A phenylalanine juts from a helix of cytidylate kinase from Eubacteriales, in a site rich in arginines and aromatic rings. This enzyme is the target of a 76-residue minibinder. Every structure and binding effect described here is computed, not measured.

Target sequence: MENRVITIGRQFGSGGREIGQLLSESLGIPFYDRDLIELAVEKSGIDLETLEKHDEKPVNRWFYSIPSQPNRLTGYGMPIADTLFVAQSEIIRELAQKESCIIIGRCADYVLREHPDLISLFIHAPMEERIKRIMRRYSLDDRQAKEFIRRTDKERASYYNYYTEKKWSGMESYHFCIDSSIFGVSGTVEKLLRLAG

Starting binder: MSEREEEILENALDFLFLGYVIVPFIQDDNIVFLRADDDDDEVKEVGSIPYKEFVELVEKYSDEEVLEILLEIVNQ

Computed backbone of the complex, before any changes:
């Protein structure tokens, strides 16, 4: 029997992470996010030749993203980001071979596109609902919440589009795109449990 | 805040926080930097600088030197 892997892309403020965590708890399978994948890369003995070629120290996490504006002041992130994407992709493939799991972000849907029992999700919600969620959780004003949403979605889209050559949040990129506001976080989890068995 | 000062802050944020979203805002007499985690669980203050001090840095140093100083403030 093949391991079941559920991947989650999501808009900022949609509740996608909470949905993933609740799915993990309900199904009794591990949940892997960006921080855990990056830690696993570090502990797996990432290719030291690659690190020494680009930096003699562990890479600062600040350099891992693709710039949203390529004419900005730095180009330092591009070679290191590609190296880390490859390393993270290997970890993601290893996790899928090891056990059934839920993986959020990091283009896991694309990395695992050939995995036999993959379910790729994209969690979204209307802008107004996302603003309310962010404001309530973090005591932010409307303008701050909108700015976090705008920048986070843009960063996620840039990363995904660059490495996958697909469209982040596009309905054709994923098996299921789900508006979490329809049933709320708990209700969405309930529906997804029926889907995953 | 001048147009140049705004541009410096935007450039620093794009350079310094690839993979994280950080937004500056003025609170009282400080520029306060807030970060949202990639997984939207938490918003944290990651640094601050008195606004007067930031203006003095922009007047005294090159854009790149100011960016390096901002990196040290928020990379703690």
């Amino acid at each position: 029997m093949e391991n079941r892997v559920i991947t989650i892309g999501r808009q900022f403020g949609s509740g996608g992470r909470e949905i993933g965590q609740l799915l993990s708890e309900s199904l009794g399978i591990p949940f892997y996010d960006r921080d855990l994948i990056e830690l696993a890369v570090e502990k797996s003995g990432i290719d030291l030749e690659t690190l020494e070629k680009h930096d003699e120290k562990p890479v600062n996490r600040w350099f891992y993203s693709i710039p949203s504006q390529p004419n900005r002041l730095t180009g330092y992130g591009m070679p290191i980001a590609d190296t880390l994407f490859v390393a993270q992709s290997e970890i993601i493939r290893e996790l899928a071979q090891k056990e059934s799991c839920i993986i959020i972000g990091r283009c896991a849907d694309y990395v695992l596109r050939e995995h036999p029992d993959l379910i790729s999700l994209f969690i979204h919600a209307p802008m107004e609902e996302r603003i309310k969620r962010i404001m309530r959780r973090y005591s932010l004003d409307d303008r701050q919440a909108k700015e976090f949403i705008r920048r986070t979605d843009k960063e996620r889209a840039s990363y995904y589009n660059y490495y996958t050559e697909k469209k982040w949040s596009g309905m054709e990129s994923y098996h299921f795109c789900i508006d979490s506001s329809i049933f709320g976080v708990s209700g969405t989890v309930e529906k997804l449990l029926r889907l995953a068995g | 805040m001048s147009e140049r000062e705004e541009e410096i802050l935007e450039n620093a944020l794009d350079f310094l926080f690839l993979g994280y979203v950080i937004v500056p805002f003025i609170q009282d007499d400080n520029i306060v930097f807030l970060r949202a985690d990639d997984d939207d669980d938490e918003v944290k203050e990651v640094g601050s600088i008195p606004y007067k001090e930031f203006v003095e840095l922009v007047e005294k140093y090159s854009d790149e030197e100011v960016l390096e100083i901002l990196l040290e403030i928020v990379n703690q």

That phenylalanine is target F148, and the binder's three strands lie across its helix. Swaps always name binder residues and are made on the current lead, initially the starting binder.

## Design 1

What does R35→K/V43→I do in the second and third strands?

Prediction: Computed binding is about the same, so the current lead stays. Both swaps preserve side-chain character: K35 grazes target F148 as arginine did, and I43 rests on target Y138 and F148 as valine did.

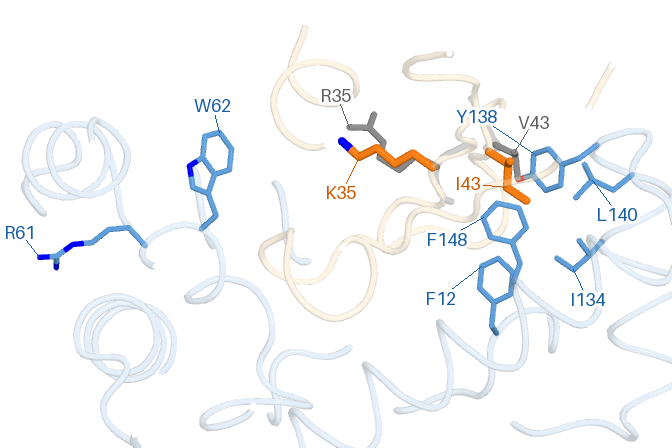
V43→I/R35→K near target Y138 and F148, with old side chains gray, new ones orange and target residues blue. Here and below, any dashes link polar atoms that lie close in one sampled model; some don't hold up in repeat predictions, and the text doesn't count them.

## Design 2

How does Y20→R/V23→F/A36→Y fare in the first two strands?

Prediction: It is a poorer predicted binder, with no reliable placement. Y20 only brushed target D35, but V23 lay against target E147 and F148, and A36 against target F12 and F148. Rings may crowd those two spots.

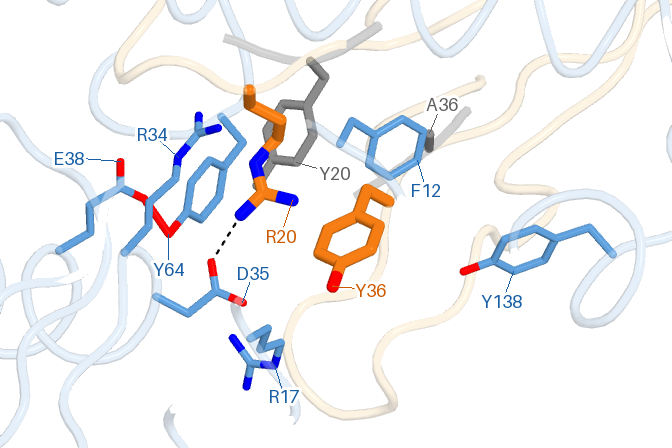
A36→Y/Y20→R near target F12, D35 and Y138.

## Design 3

What follows from V21→Q/D40→S, in the first strand and a loop?

Prediction: Predicted affinity decreases, and the binding mode becomes uncertain. V21 touched target R151 and T152, while D40 leaned on target F12. Polar glutamine may suit valine's spot badly, and serine gives up a negative charge in an arginine-rich site.

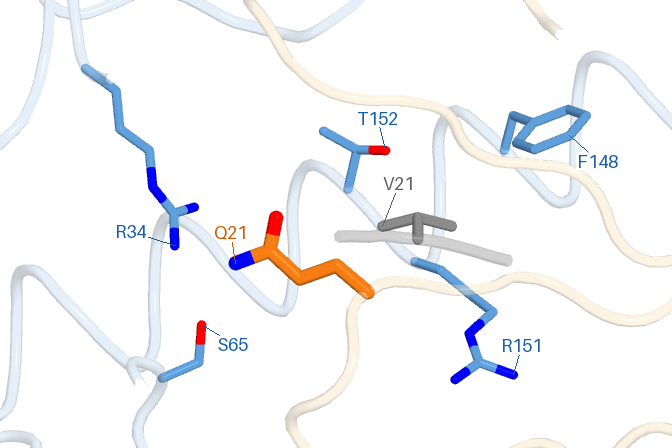
V21→Q laid onto the earlier pose, near target R151 and T152.

## Design 4

Do the strand swaps V21→H/V23→K/E42→W help or hurt?

Prediction: They are expected to hurt, and no dependable pose emerges. The valines offered compact, greasy surfaces to target E147, F148, R151 and T152, which larger polar groups may not match. E42 hydrogen-bonded to target Y138 through backbone, so tryptophan's effect is harder to read.

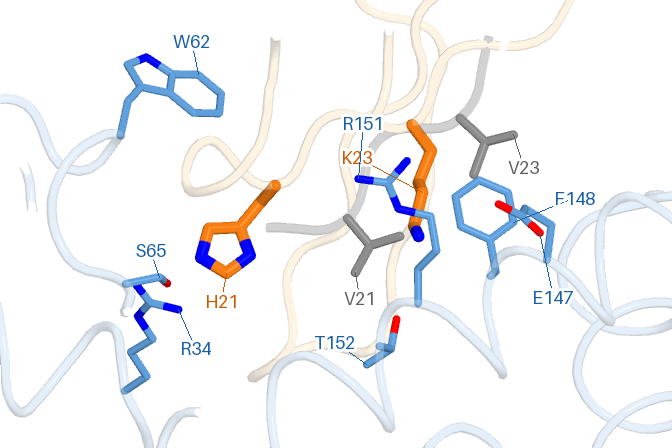
V23→K/V21→H laid onto the earlier pose, near target F148 and R151.

## Design 5

What happens with L34→I/V43→Y on neighboring strands?

Prediction: Computed binding goes down, with no trustworthy model of the complex. Both original residues met target F148, and V43 also met target Y138. Isoleucine branches closer to the backbone and tyrosine is much larger than valine, so either could spoil the fit.

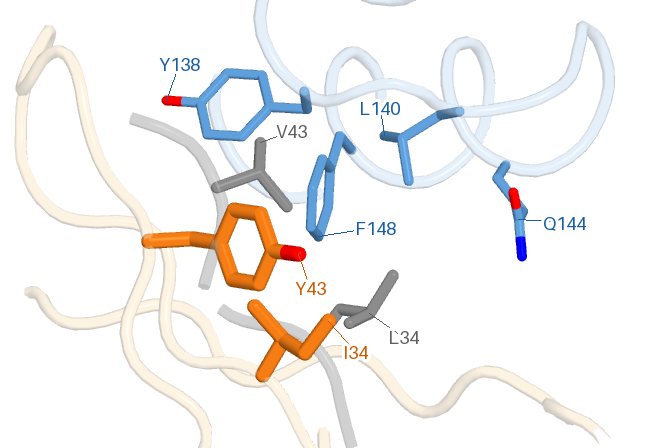
V43→Y/L34→I near target Y138, L140 and F148.

## Design 6

Where does L18→R/G19→V/R35→L, mostly in the loop before the first strand, take the binder?

Prediction: The trio is predicted to weaken binding and leaves the pose unresolved. L18 made backbone hydrogen bonds with target W62 and S65, and G19 with target R34; R35 hardly reached the target. Valine may deny the loop a shape that glycine allows.

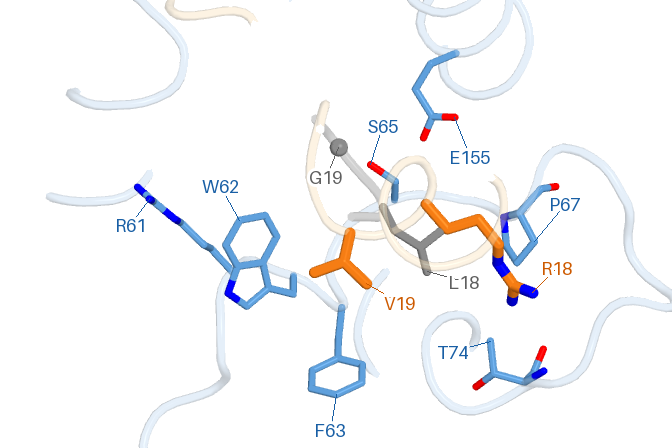
L18→R/G19→V laid onto the earlier pose, near target W62 and S65.

## Design 7

What about D41→E/V43→P, at the entrance to the third strand?

Prediction: Predicted affinity is essentially unchanged, and the current lead stays. E41 keeps the backbone hydrogen bond to target Y138 but approaches the like-charged target D35. P43 holds target Y138 and loses target F148. As the pose shifts, binder D39 loses its salt bridge to target R17 while binder D38 settles against that arginine, so gains may offset losses.

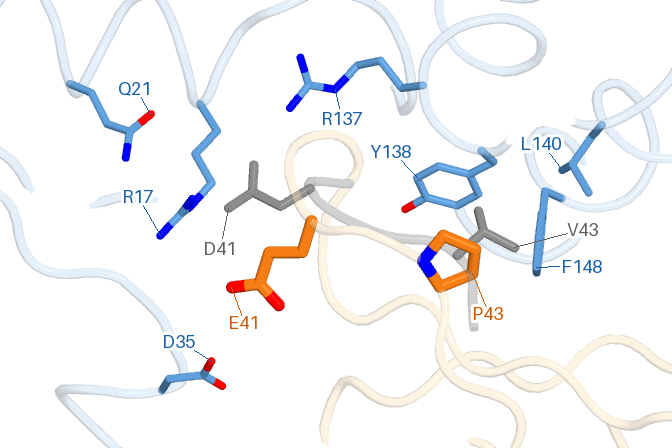
D41→E/V43→P near target D35, Y138 and F148.

## Design 8

How does F25→Y/R35→K/D39→Y, spanning two strands and the acidic loop, compare?

Prediction: Expect it to hurt; the binder finds no convincing position. F25 rested on target Q144, and D39 paired with target R17. Since K35 was tolerated in design 1, suspicion falls on the added hydroxyl at 25 or the bulk at 39.

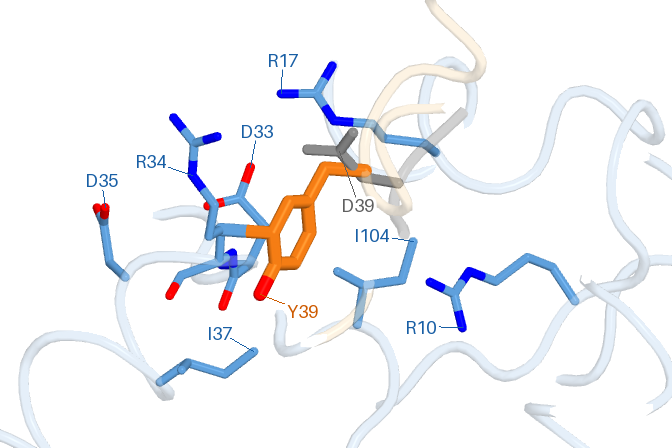
D39→Y near target R17, D33 and D35.

## Design 9

What comes of the loop and strand swaps F17→W/V21→A/A36→L?

Prediction: Predicted affinity falls, and the placement is doubtful. F17 only skimmed target W62. Alanine at 21 offers less surface to target R151 and T152, while leucine at 36 may be too big beside target F12 and F148.

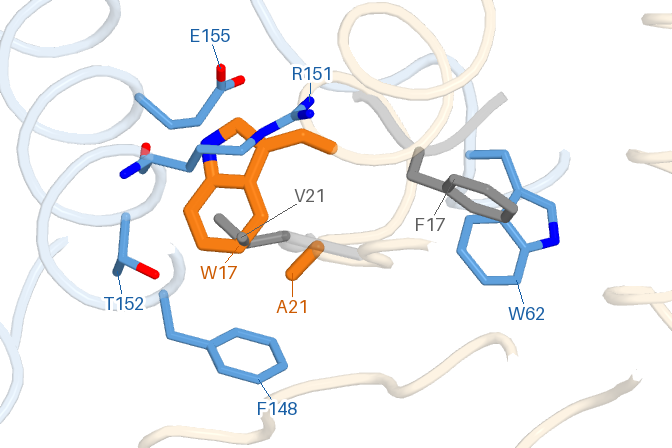
F17→W/V21→A laid onto the earlier pose, near target W62 and R151.

## Design 10

What is the effect of F25→R/L34→V in the first two strands?

Prediction: This is a poorer predicted binder, lacking a well-defined pose. Arginine replaces the ring that lay on target Q144 with a flexible, charged chain, and valine may fall short of target F148, which leucine reached.

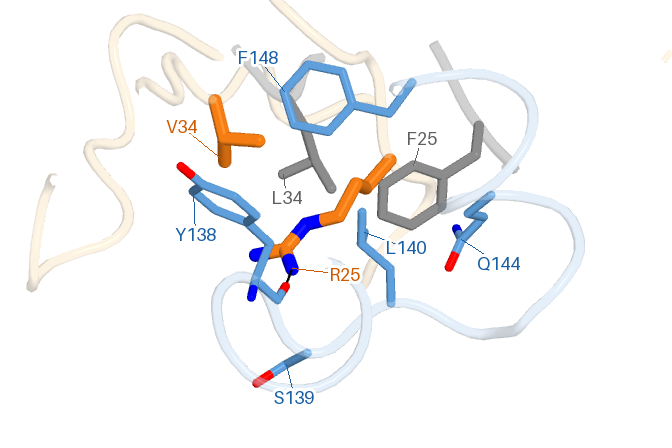
F25→R/L34→V near target Q144 and F148.

## Design 11

How do the strands take A36→W/E42→Y/V43→L?

Prediction: Computed binding drops, and the complex cannot be modelled reliably. The original residues faced target F12, Y138 and F148, and every replacement is larger. Position 36 has now grown in three unsuccessful designs, which suggests limited room, though it never changed alone.

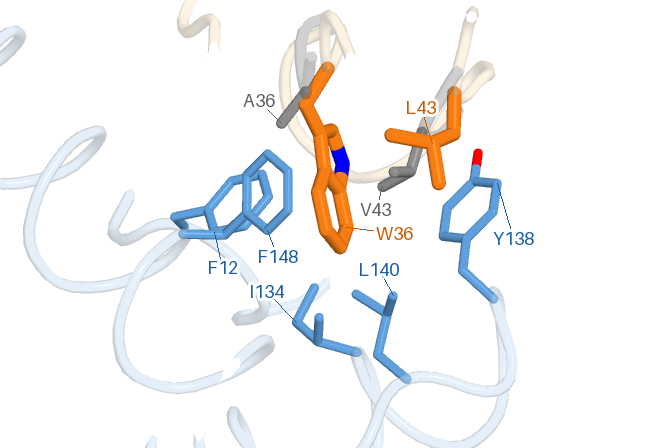
A36→W/V43→L near target F12, Y138 and F148.

## Design 12

What results from L34→W/A36→G/D40→E, in the second strand and acidic loop?

Prediction: It is a better predicted binder and becomes the current lead. W34 keeps target F148 and adds target L140, while G36 scarcely meets the target. E40 stays on target F12, gains backbone hydrogen bonds with target R137 and Y138, and forms a salt bridge with target R156, plausibly thanks to its longer reach. The pose shifts, and binder E10 also pairs with target R150 and K154. No single swap can claim the gain.

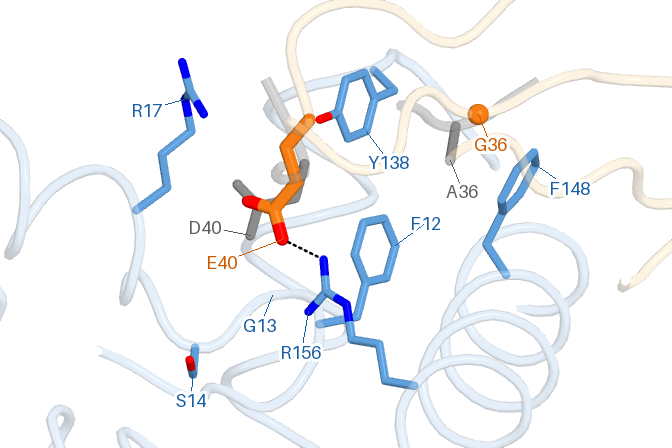
D40→E/A36→G near target F12, Y138 and R156.

## Design 13

What does G36→K/D37→H do to the second strand?

Prediction: Predicted affinity decreases sharply, and no credible pose remains. Lysine puts a long, charged chain where glycine just cleared target F148. Histidine removes the charge that paired D37 with target R34, although D37 also sat near the like-charged target D35. Crowding and the lost salt bridge may both contribute.

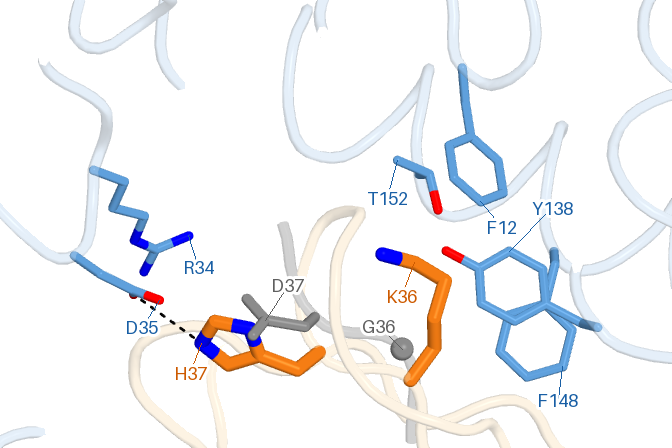
G36→K/D37→H near target R34, D35 and F148.

## Design 14

How does D39→S/V43→I play out in the acidic loop and third strand?

Prediction: The pair is predicted to strengthen binding and joins the current lead. D39 had a salt bridge with target R17 but sat close to target D33 and D35. Neutral S39 touches all three only lightly, so relief of repulsion may outweigh the lost pairing. I43 keeps valine's contacts with target Y138, L140 and F148. Elsewhere, binder G19 gains a backbone hydrogen bond to target R34, and binder W34 leaves target L140.

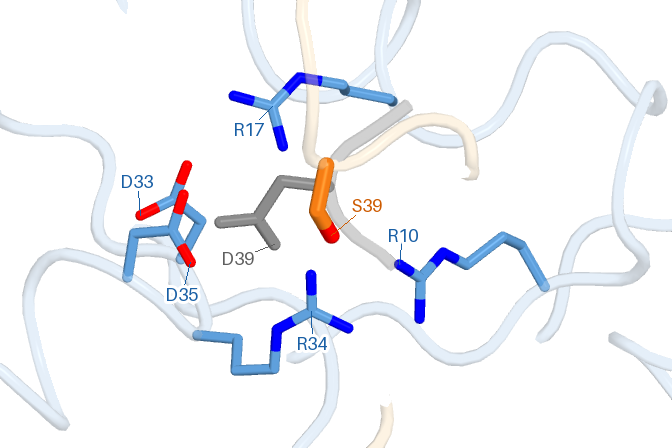
D39→S near target R17, D33 and D35.

## Design 15

What follows from L13→F/D41→Y, in two different loops?

Prediction: Computed binding goes up, and both swaps are carried forward. Neither residue at 13 holds a lasting target contact, and Y41 only grazes target R137 and Y138, as aspartate did. The pose shifts and binder L71 leaves target W62. These contacts do not explain the gain.

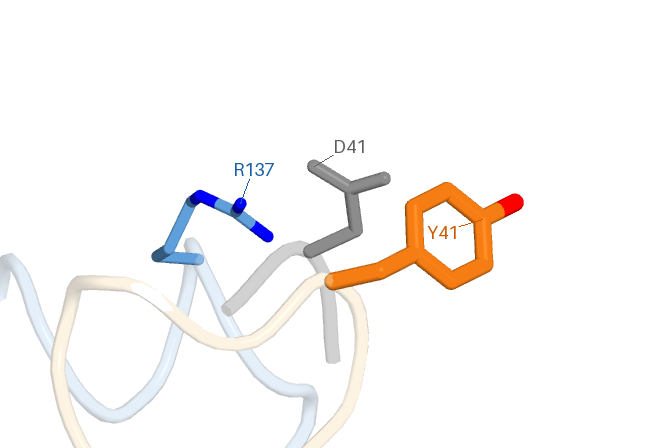
D41→Y near target R137.

## Design 16

What happens when F15→Y/L16→I/F17→G rewrites the loop after the first helix?

Prediction: Predicted affinity increases, making this the current lead. F17 had come to lie on target A81, S158, Y159, Y162 and Y163, and glycine gives up that packing. Position 16, previously unengaged, now sets isoleucine against target R61, Y162 and Y163 and hydrogen-bonds backbone to backbone with target V59. Position 15 goes from glancing contacts to resting on target P58, V59 and N60. Glycine may let the loop rearrange, but its role is not isolated.

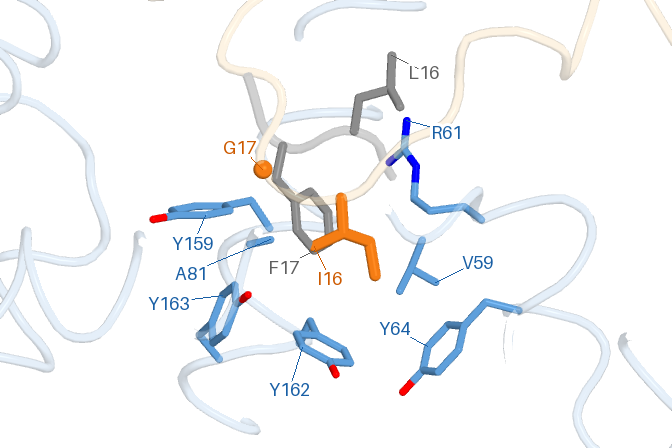
L16→I/F17→G near target V59, R61, Y162 and Y163.

## What the target wants

The best design overall is design 16, which combines the swaps of designs 12, 14, 15 and 16 and is a far better predicted binder than the start.

Final binder: MSEREEEILENAFDYIGLGYVIVPFIQDDNIVFWRGDDSEYEIKEVGSIPYKEFVELVEKYSDEEVLEILLEIVNQ

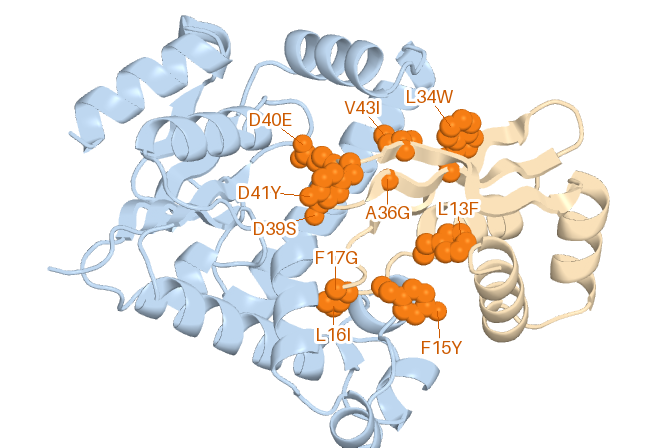
The final complex, with target pale blue, binder pale orange and side chains that differ from the start as orange spheres.

The predictions favor hydrophobic cover for target F148: binder V21, V23 and F25 on the first strand, W34 on the second and I43 on the third. Binder position 36 appears to need glycine or alanine.

They also favor acids at binder 38 and 40, pairing with target R10 and R156, and at binder 10 and 14, pairing with target R150, R151, K154 and R61. Near target D33 and D35, neutral hydroxyl-bearing residues fit: in the final model, binder S39 and Y41 hydrogen-bond there. Binder Y15 and I16, followed by G17, engage the target's 58–61 stretch and its Y162 and Y163, while the binder's first helix covers target W62.

Because swaps came in groups, the warnings are inferences: avoid bulk at binder 36, polar replacements at 21, 23 and 25, and β-branched residues at 34, and be wary of an acid at 39, beside the target's own aspartates.